# Substitutions in a nanobody against a bacterial DUF1905 domain-containing protein

The target is a bacterial DUF1905 domain-containing protein.

Target sequence: MNNKTYEFIAEIKKVPDIDGAYIEFPYDIKQEFGKGRVKVSATFNGESYNGSLVNMGLKNEDGSICYIIGIRKDIRQKINKQVGEKIKVTIKERE

Starting nanobody, numbered sequentially along the chain: EVQLVESGGGVVQPGGSLRLSCVASRIIVSIRAMAWYRQTPGNQRDWLATIYVGDYTDYADSVKGRFTVSRDNAKNTVYLQMNSLRPEDTALYYCRDLPRGYWGQGTLVTVSS

The two are predicted to dock like this:
């Protein structure tokens, strides 16, 4: 298990045509964790959220896999942030 | 143009089972996250299940343990196996391509005695 904490600023992105949203993870999770899916403890502007880093089928500009984590509507409401806005994200692997 | 075609809906008794199919054209389901939703009249579409690249799956609490999402890459098809069906599962069921947001036309499931 990787004991590293990742901290970055990210834009809340929309899942098209529904009330779903996600954050892009700016690192390669295979390289960082040795896995194609990672369970994580996250914070979004300090608000705690347990989720997973996953491959939704998106690519970065360089053609590499763009991994994402979903951000639920209730979390977006608690931090008063909407799609298109930037938030401070922390991510740490969990069991 | 991308098309998603759902089938397998019908009328079943409570406790019954159905398997829904979603056949895709002009996208490859094995390299995209695919999801199932359902909708009752006058309400938003509710997320049920997602299958991610690498065959990792996730489920809404209301269906976890009863529904299973899977795919057959050779047939370019996504499935939703629904077991232990309840009257509240009555809805129009849609599959969805998550990266671009394409929807199918839906297939109706009615659970009634």
């Amino acid at each position: 298990m990787n004991n590293k904490t990742y901290e970055f600023i990210a834009e809340i992105k929309k899942v098209p045509d529904i009330d779903g949203a996600y954050i892009e993870f700016p690192y390669d999770i295979k390289q960082e964790f040795g896995k194609g899916r990672v369970k994580v403890s996250a914070t979004f502007n300090g608000e705690s959220y347990n989720g997973s880093l996953v491959n939704m089928g998106l690519k970065n500009e360089d053609g590499s896999i763009c991994y994402i984590i979903g951000i639920r509507k209730d979390i977006r409401q608690k931090i008063n942030k909407q799609v298109g806005e930037k938030i401070k994200v922390t991510i740490k692997e969990r069991e | 143009e991308v098309q998603l075609v759902e089938s397998g809906g019908g009328v079943v008794q409570p406790g019954g089972s159905l398997r829904l199919s979603c056949v895709a054209s002009r996208i490859i389901v094995s390299i995209r996250a695919m999801a199932w939703y359902r909708q009752t009249p006058g309400n938003q579409r509710d997320w049920l299940a997602t299958i991610y690249v690498g065959d990792y799956t996730d489920y809404a609490d209301s269906v976890k343990g009863r529904f299973t999402v899977s795919r057959d890459n050779a047939k370019n098809t996504v499935y939703l196996q629904m077991n232990s069906l309840r009257p509240e599962d009555t809805a129009l069921y849609y599959c969805r391509d998550l990266p671009r947001g394409y929807w199918g036309q839906g297939t109706l499931v009615t659970v009634s005695s």

All structures here were computed, and every effect on binding reflects a model's assessment of the interface rather than a measurement.

## G101A

The first variant added a methyl group at Gly101 in the nanobody's CDR3, where the glycine only grazed the target's Pro16 and Asp17. It was predicted to bind more tightly than the starting design and became the baseline. Ala101 packed against Asp17, so the methyl probably filled a small gap beside this target loop. Alanine also restricts the backbone more than glycine does, which may have steadied CDR3.

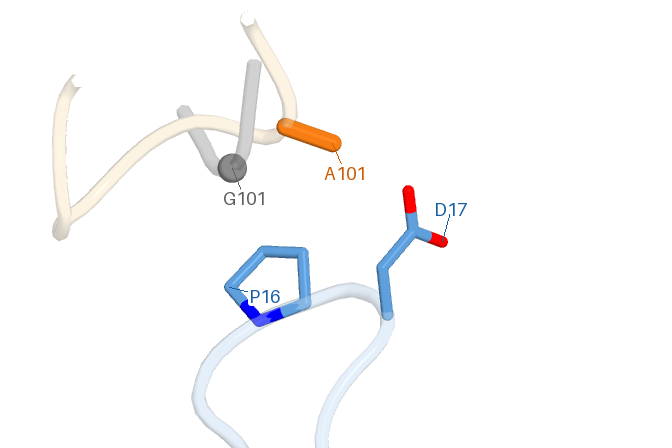
G101A beside the target's Pro16 and Asp17, with the old side chain in gray, the new one in orange and target residues in blue. The close-ups each come from a single predicted structure, whose polar contacts are dashed; the discussion ignores those that don't recur across predictions.

## Y52T

Tyr52, in the binder's CDR2, rested against Val54 on a strand of the target. Replacing it with threonine was predicted to destabilize the complex severely, and the baseline stayed as it was. The model could no longer place the nanobody with confidence, leaving no new contacts to interpret. Threonine is short and branched, and probably could not cover the hydrophobic valine as the ring had.

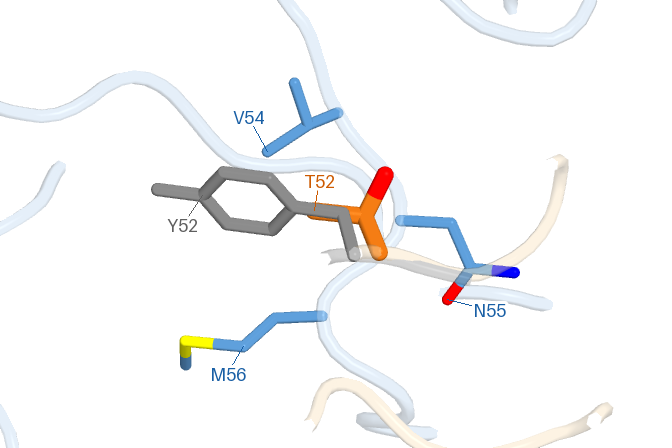
Y52T shown with Val54, Asn55 and Met56 of the target.

## R96Y

In CDR3, Arg96 formed a hydrogen bond to the backbone of the target's Pro16. With tyrosine in its place, the modelled interaction became much weaker, and the substitution was dropped. No reliable binding arrangement emerged. Arginine carries hydrogen-bond donors at the end of a long, flexible chain, which suits reaching a backbone carbonyl. A rigid ring likely could not put its hydroxyl in the same place.

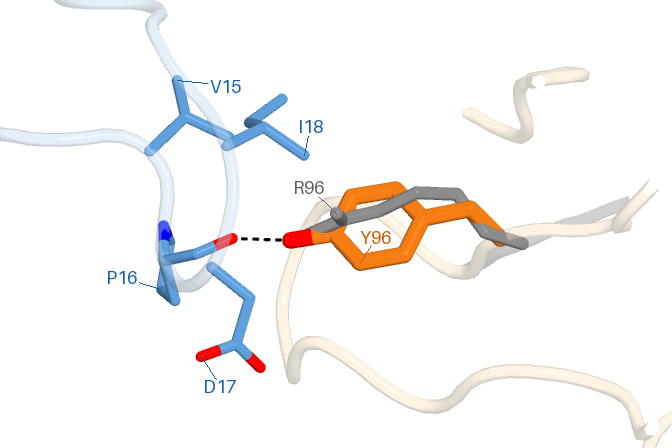
R96Y with the target's Val15, Pro16, Asp17 and Ile18.

## R32T

Arg32 of CDR1 made only glancing contact with the target's Met56 and Gly57, and this variant shortened it to threonine. The substitution was expected to enhance affinity greatly, so it joined G101A in the baseline.

Thr32 touched the same residues just as lightly, although the binder's Ala101 now packed on the target's Pro16 as well. These contacts hardly account for so large a gain. One possibility is that a long, charged side chain with no good partner had hindered the nanobody from settling against the target.

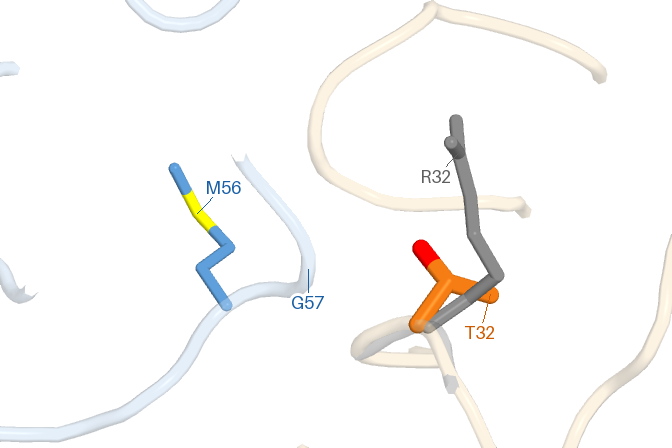
R32T next to target residues Met56 and Gly57.

## P99Y

Pro99 in CDR3 lay against the side chain of the target's Met56. A tyrosine here underperformed badly in silico and was not kept. The variant's position on the target was too uncertain to assign contacts. Proline offers a compact nonpolar surface and also constrains the backbone, so the substitution may have both crowded the methionine and loosened the shape of CDR3.

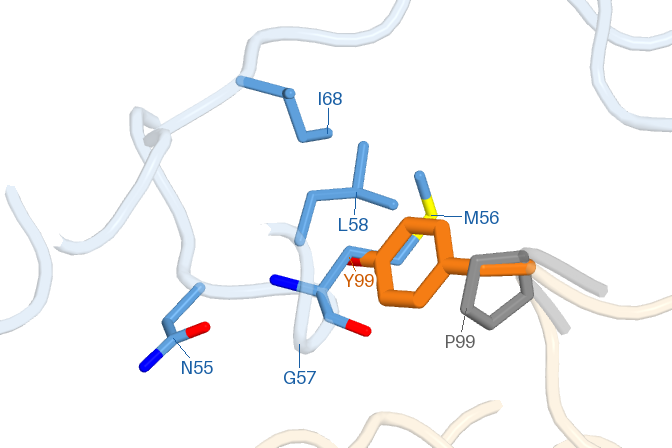
P99Y overlaid on the baseline's pose, with the target's Asn55, Met56, Gly57, Leu58 and Ile68.

## A33F

Ala33 of CDR1 engaged the target's Met56 through both packing and a hydrogen bond between the two backbones. The variant with phenylalanine at this position was predicted to bind far more weakly, leaving the baseline unchanged. It yielded no trustworthy model of the complex. A backbone hydrogen bond requires the chains to approach closely, and a bulky ring probably held them apart.

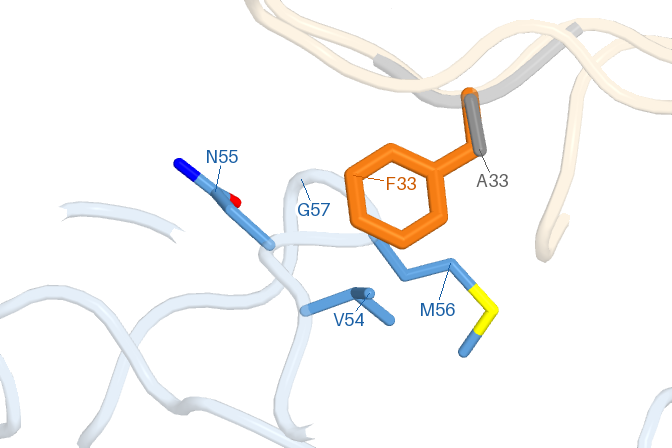
A33F superimposed on the baseline's pose, alongside target residues Val54, Asn55, Met56 and Gly57.

## A101V

The binder's Ala101, by now packed against the target's Pro16 and Asp17, was enlarged to valine. This was expected to reduce affinity sharply, and alanine was retained. Val101 packed on the same residues, so the contacts alone do not explain the loss. The site may have room for only a methyl group, or valine's branching close to the backbone may have strained the loop.

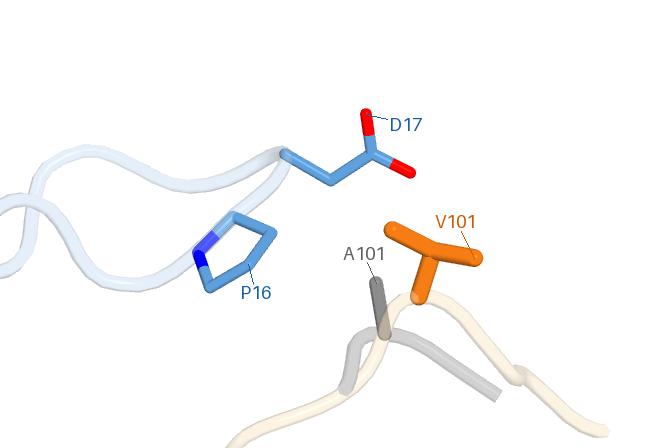
A101V with Pro16 and Asp17 of the target.

## D58Y

Asp58 in CDR2 had no consistent contact with the target. When it was exchanged for tyrosine, the modelled interaction got stronger, and the baseline became R32T/D58Y/G101A.

Tyr58 formed hydrogen bonds with the target's Arg37 and Ser52, apparently because its ring carried a polar group across a gap that aspartate could not span. Elsewhere, the binder's Thr32 gained a hydrogen bond to the backbone of the target's Met56, and the binder's Tyr52 began to pack on that methionine. The new anchor may therefore have improved the seating of the wider interface.

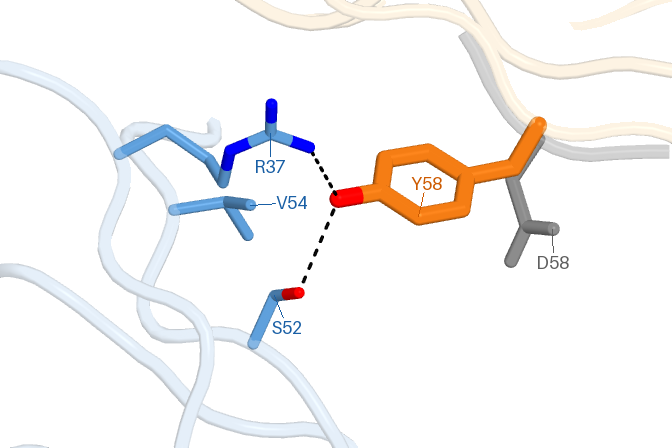
D58Y and the target's Arg37, Ser52 and Val54.

## A101G

This variant returned Ala101 to the original glycine, removing the methyl that sat against the target's Pro16 and Asp17. In silico it underperformed the baseline by a wide margin, so alanine stayed. Gly101 merely brushed Pro16, and the binder's Thr32 lost its hydrogen bond to the target's Met56. Taken with the valine result, this suggested a narrow size preference at position 101, with glycine too small or flexible and valine too bulky.

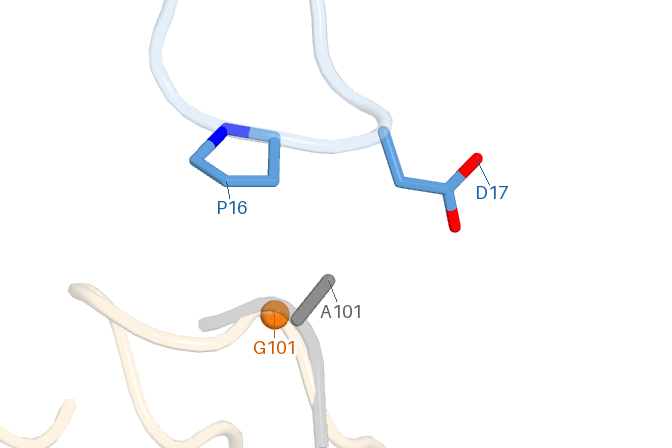
A101G near target residues Pro16 and Asp17.

## R100K

Arg100 in CDR3, only lightly in touch with the target's Gly57, was replaced by lysine, which kept the positive charge. Predicted binding was essentially unchanged, and the baseline kept its arginine. Lys100 made no lasting contact with the target, and the neighbouring Pro99 stopped packing on the target's Leu58. Neither the arginine's light touch nor that proline contact seemed to contribute much.

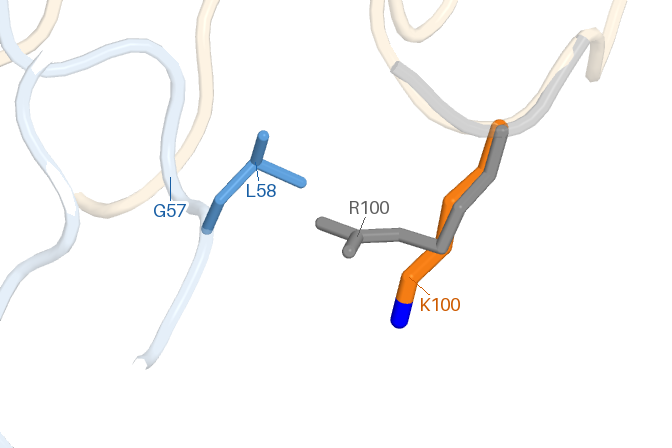
R100K shown with the target's Gly57 and Leu58.

## A33I

Isoleucine was tried in place of the binder's Ala33, which still packed on the target's Met56 and shared a backbone hydrogen bond with it. The substitution was predicted to destabilize the complex strongly and was discarded. As with phenylalanine, the model found no convincing way to seat the nanobody. An aliphatic side chain would ordinarily suit a methionine neighbour, so lack of space was the likelier problem.

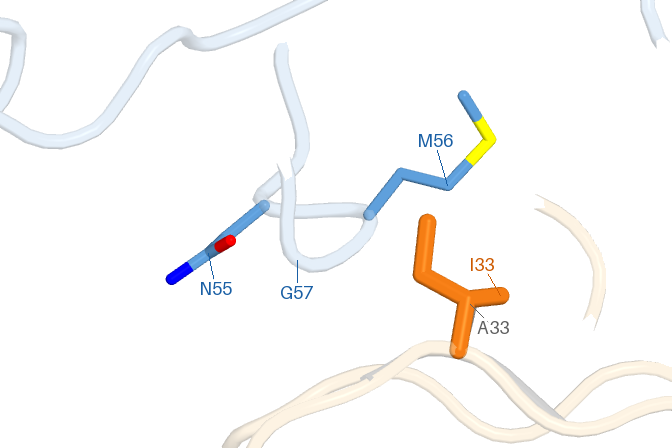
A33I placed on the baseline's pose, with Asn55, Met56 and Gly57 of the target.

## Y52W

The binder's Tyr52, which now lay against both Val54 and Met56 of the target, was enlarged to tryptophan. The modelled interaction weakened greatly, and tyrosine remained. Trp52 still packed on both residues, but the hydrogen bond from the binder's Thr32 to the Met56 backbone disappeared. The wider ring system may have nudged the partners out of alignment. Since threonine had also fared poorly, the position appeared to need a particular shape.

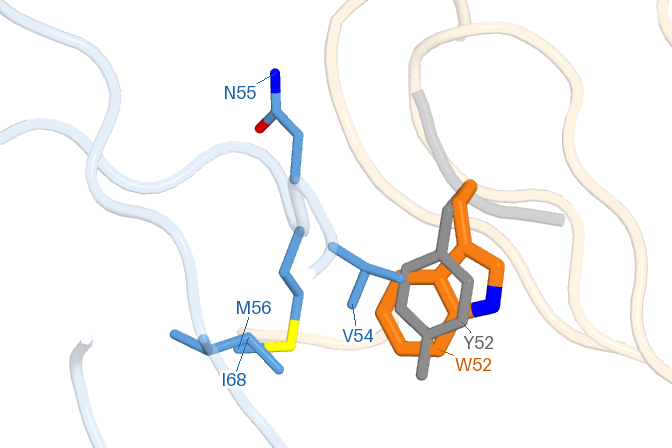
Y52W among the target's Val54, Asn55, Met56 and Ile68.

## L98Y

Leu98 of CDR3 packed against the target's hydrophobic Val15 and Met56. Substituting tyrosine was expected to reduce affinity substantially, so the baseline did not change.

Tyr98 kept those partners and also reached the target's Ile18. In addition, the binder's Arg96 packed on Ile18, and its Arg100 formed a hydrogen bond to the backbone of the target's Gly57. These added contacts do not explain the outcome. A flat, rigid ring may have fitted the hydrophobic patch less comfortably than leucine did, even while touching more of it.

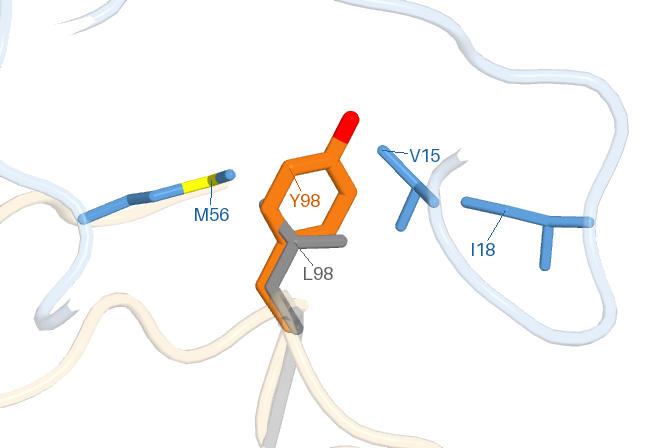
L98Y with target residues Val15, Ile18 and Met56.

## Y52H

Histidine, a smaller and more polar ring, replaced the binder's Tyr52 over the target's Val54 and Met56. This variant was predicted to bind much more weakly and was set aside. His52 touched both residues, and the binder's Tyr58 gained packing on Val54, but Thr32 again lost its hydrogen bond to Met56. Histidine probably covered the nonpolar surface less well. Across threonine, tryptophan and histidine, neither a change in size nor aromatic character alone reproduced the fit of tyrosine.

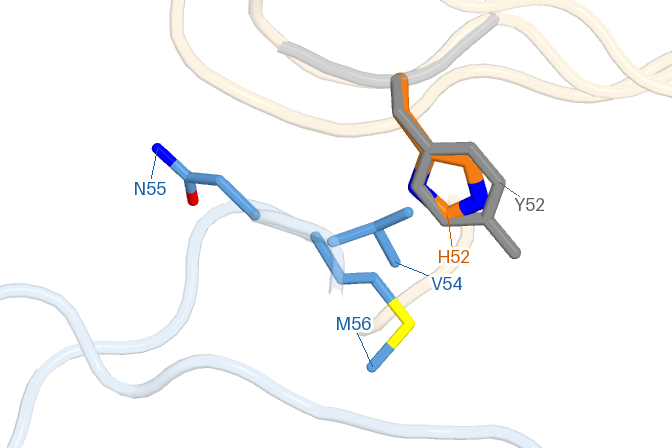
Y52H beside Val54, Asn55 and Met56 of the target.

## L98F

The binder's Leu98, in contact with the target's Val15 and Met56, was changed to phenylalanine. The variant fell far short of the baseline in silico, and leucine was kept. Like tyrosine, Phe98 packed on Val15, Ile18 and Met56, while this time the binder's Ala101 lost its packing on the target's Pro16. Because phenylalanine has no hydroxyl, the bulk or shape of the ring was the likely difficulty in both variants.

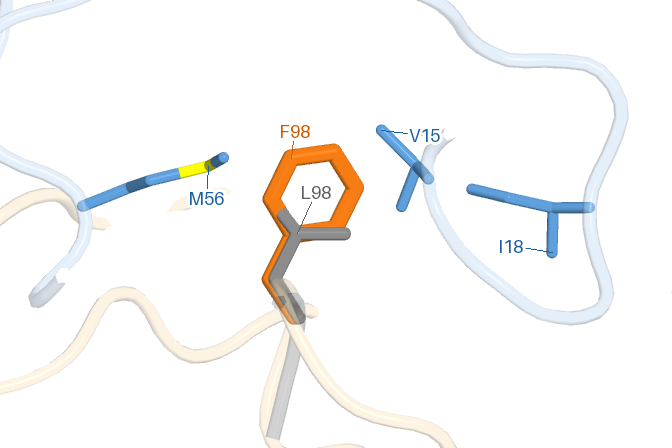
L98F and the target's Val15, Ile18 and Met56.

## A33H

This substitution put histidine at the binder's Ala33, the residue that packed on the target's Met56 and bonded to its backbone. A large reduction in affinity was expected, and the baseline kept alanine. The complex again could not be modelled with confidence. Aromatic, aliphatic and polar replacements had now all behaved alike, which pointed to the property they shared: each was considerably larger than alanine.

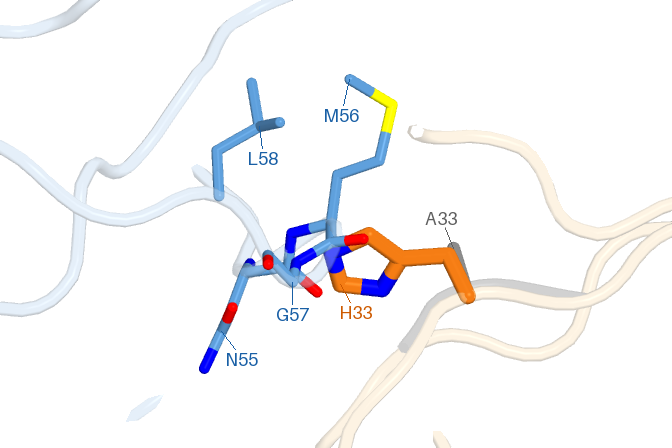
A33H laid onto the baseline's pose, with the target's Asn55, Met56, Gly57 and Leu58.

## Y58S

The binder's Tyr58, hydrogen-bonded to the target's Arg37 and Ser52, was changed to serine, which has a hydroxyl but no ring. The variant was predicted to bind more weakly, so tyrosine was retained. Ser58 had no persistent target contact. The binder's Thr32 hydrogen bond and Tyr52 packing with the target's Met56, both of which had arrived with D58Y, also vanished. Serine, like aspartate, was apparently too short, so the advantage of tyrosine probably lay in its reach.

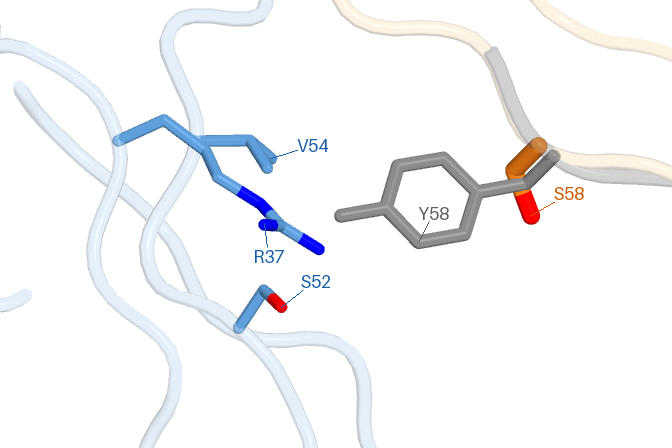
Y58S shown with target residues Arg37, Ser52 and Val54.

## V53L

Val53 in CDR2 packed on the target's Asn55 and formed a backbone-to-backbone hydrogen bond with it. Lengthening it to leucine was predicted to destabilize the complex, and the substitution was not adopted.

Leu53 preserved both interactions and also touched the target's Gly57, while the binder's Tyr58 picked up packing on Val54. However, Thr32 lost its hydrogen bond to the target's Met56, and Pro99 no longer packed on Leu58. The longer side chain may have shifted the nanobody along this loop. Valine's preference for an extended backbone may also suit the pairing with Asn55.

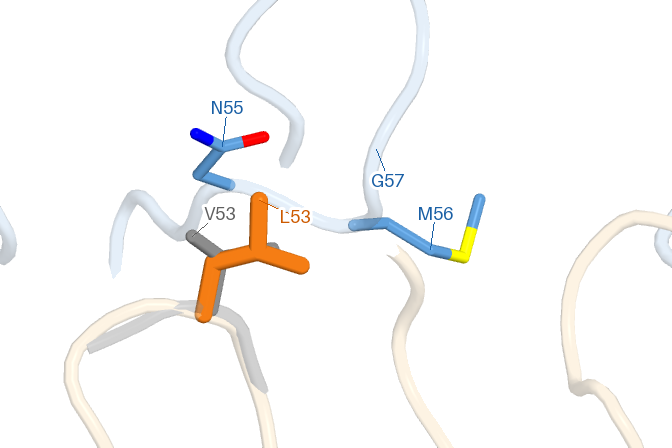
V53L with the target's Asn55, Met56 and Gly57.

## The final design and what the target favors

The best design overall was R32T/D58Y/G101A. Its interface was modelled with confidence, and it was predicted to bind much more tightly than the starting nanobody.

Final sequence: EVQLVESGGGVVQPGGSLRLSCVASRIIVSITAMAWYRQTPGNQRDWLATIYVGDYTYYADSVKGRFTVSRDNAKNTVYLQMNSLRPEDTALYYCRDLPRAYWGQGTLVTVSS

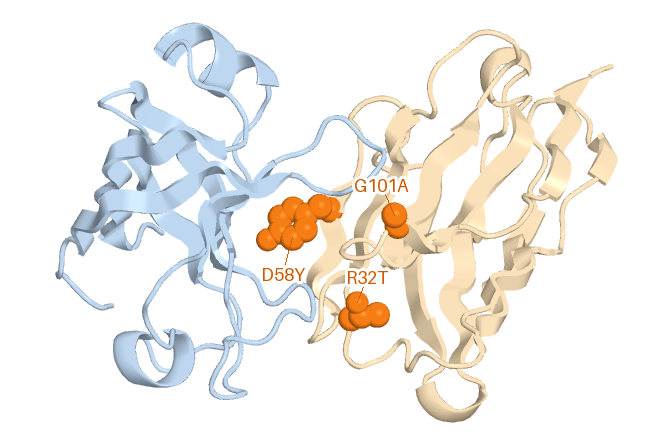
The whole final complex, with the target in pale blue, the nanobody in pale orange and side chains that differ from the start as orange spheres.

The predictions favored a close fit around the target's Met56, which gathered contacts from all three CDRs. On the binder, this meant a small alanine at 33, tyrosine at 52, leucine at 98 and proline at 99. Valine at 53 supported backbone pairing with the target's Asn55, and threonine at 32 was much preferred to arginine.

At the target's loop from Val15 to Ile18, the predictions favored arginine at binder position 96 to reach the Pro16 backbone, and alanine at 101 to lie against Pro16 and Asp17. Near the target's Arg37 and Ser52, they favored the long reach and hydrogen bonding of tyrosine at 58. The binder's Tyr56 packed on Gly36 and Arg37, its framework Tyr37 and Trp103 packed on Ile18, and Trp103 also hydrogen-bonded to Asp17, but these positions were never varied. Position 100 accepted arginine or lysine about equally.

The models argued against extra bulk at 33, 53 and 101, aromatic rings at 96, 98 and 99, glycine at 101, short side chains at 58, and every replacement tried for Tyr52. Touching more of the target was no guarantee of stronger predicted binding, and the gains came at positions that had started with little or no contact.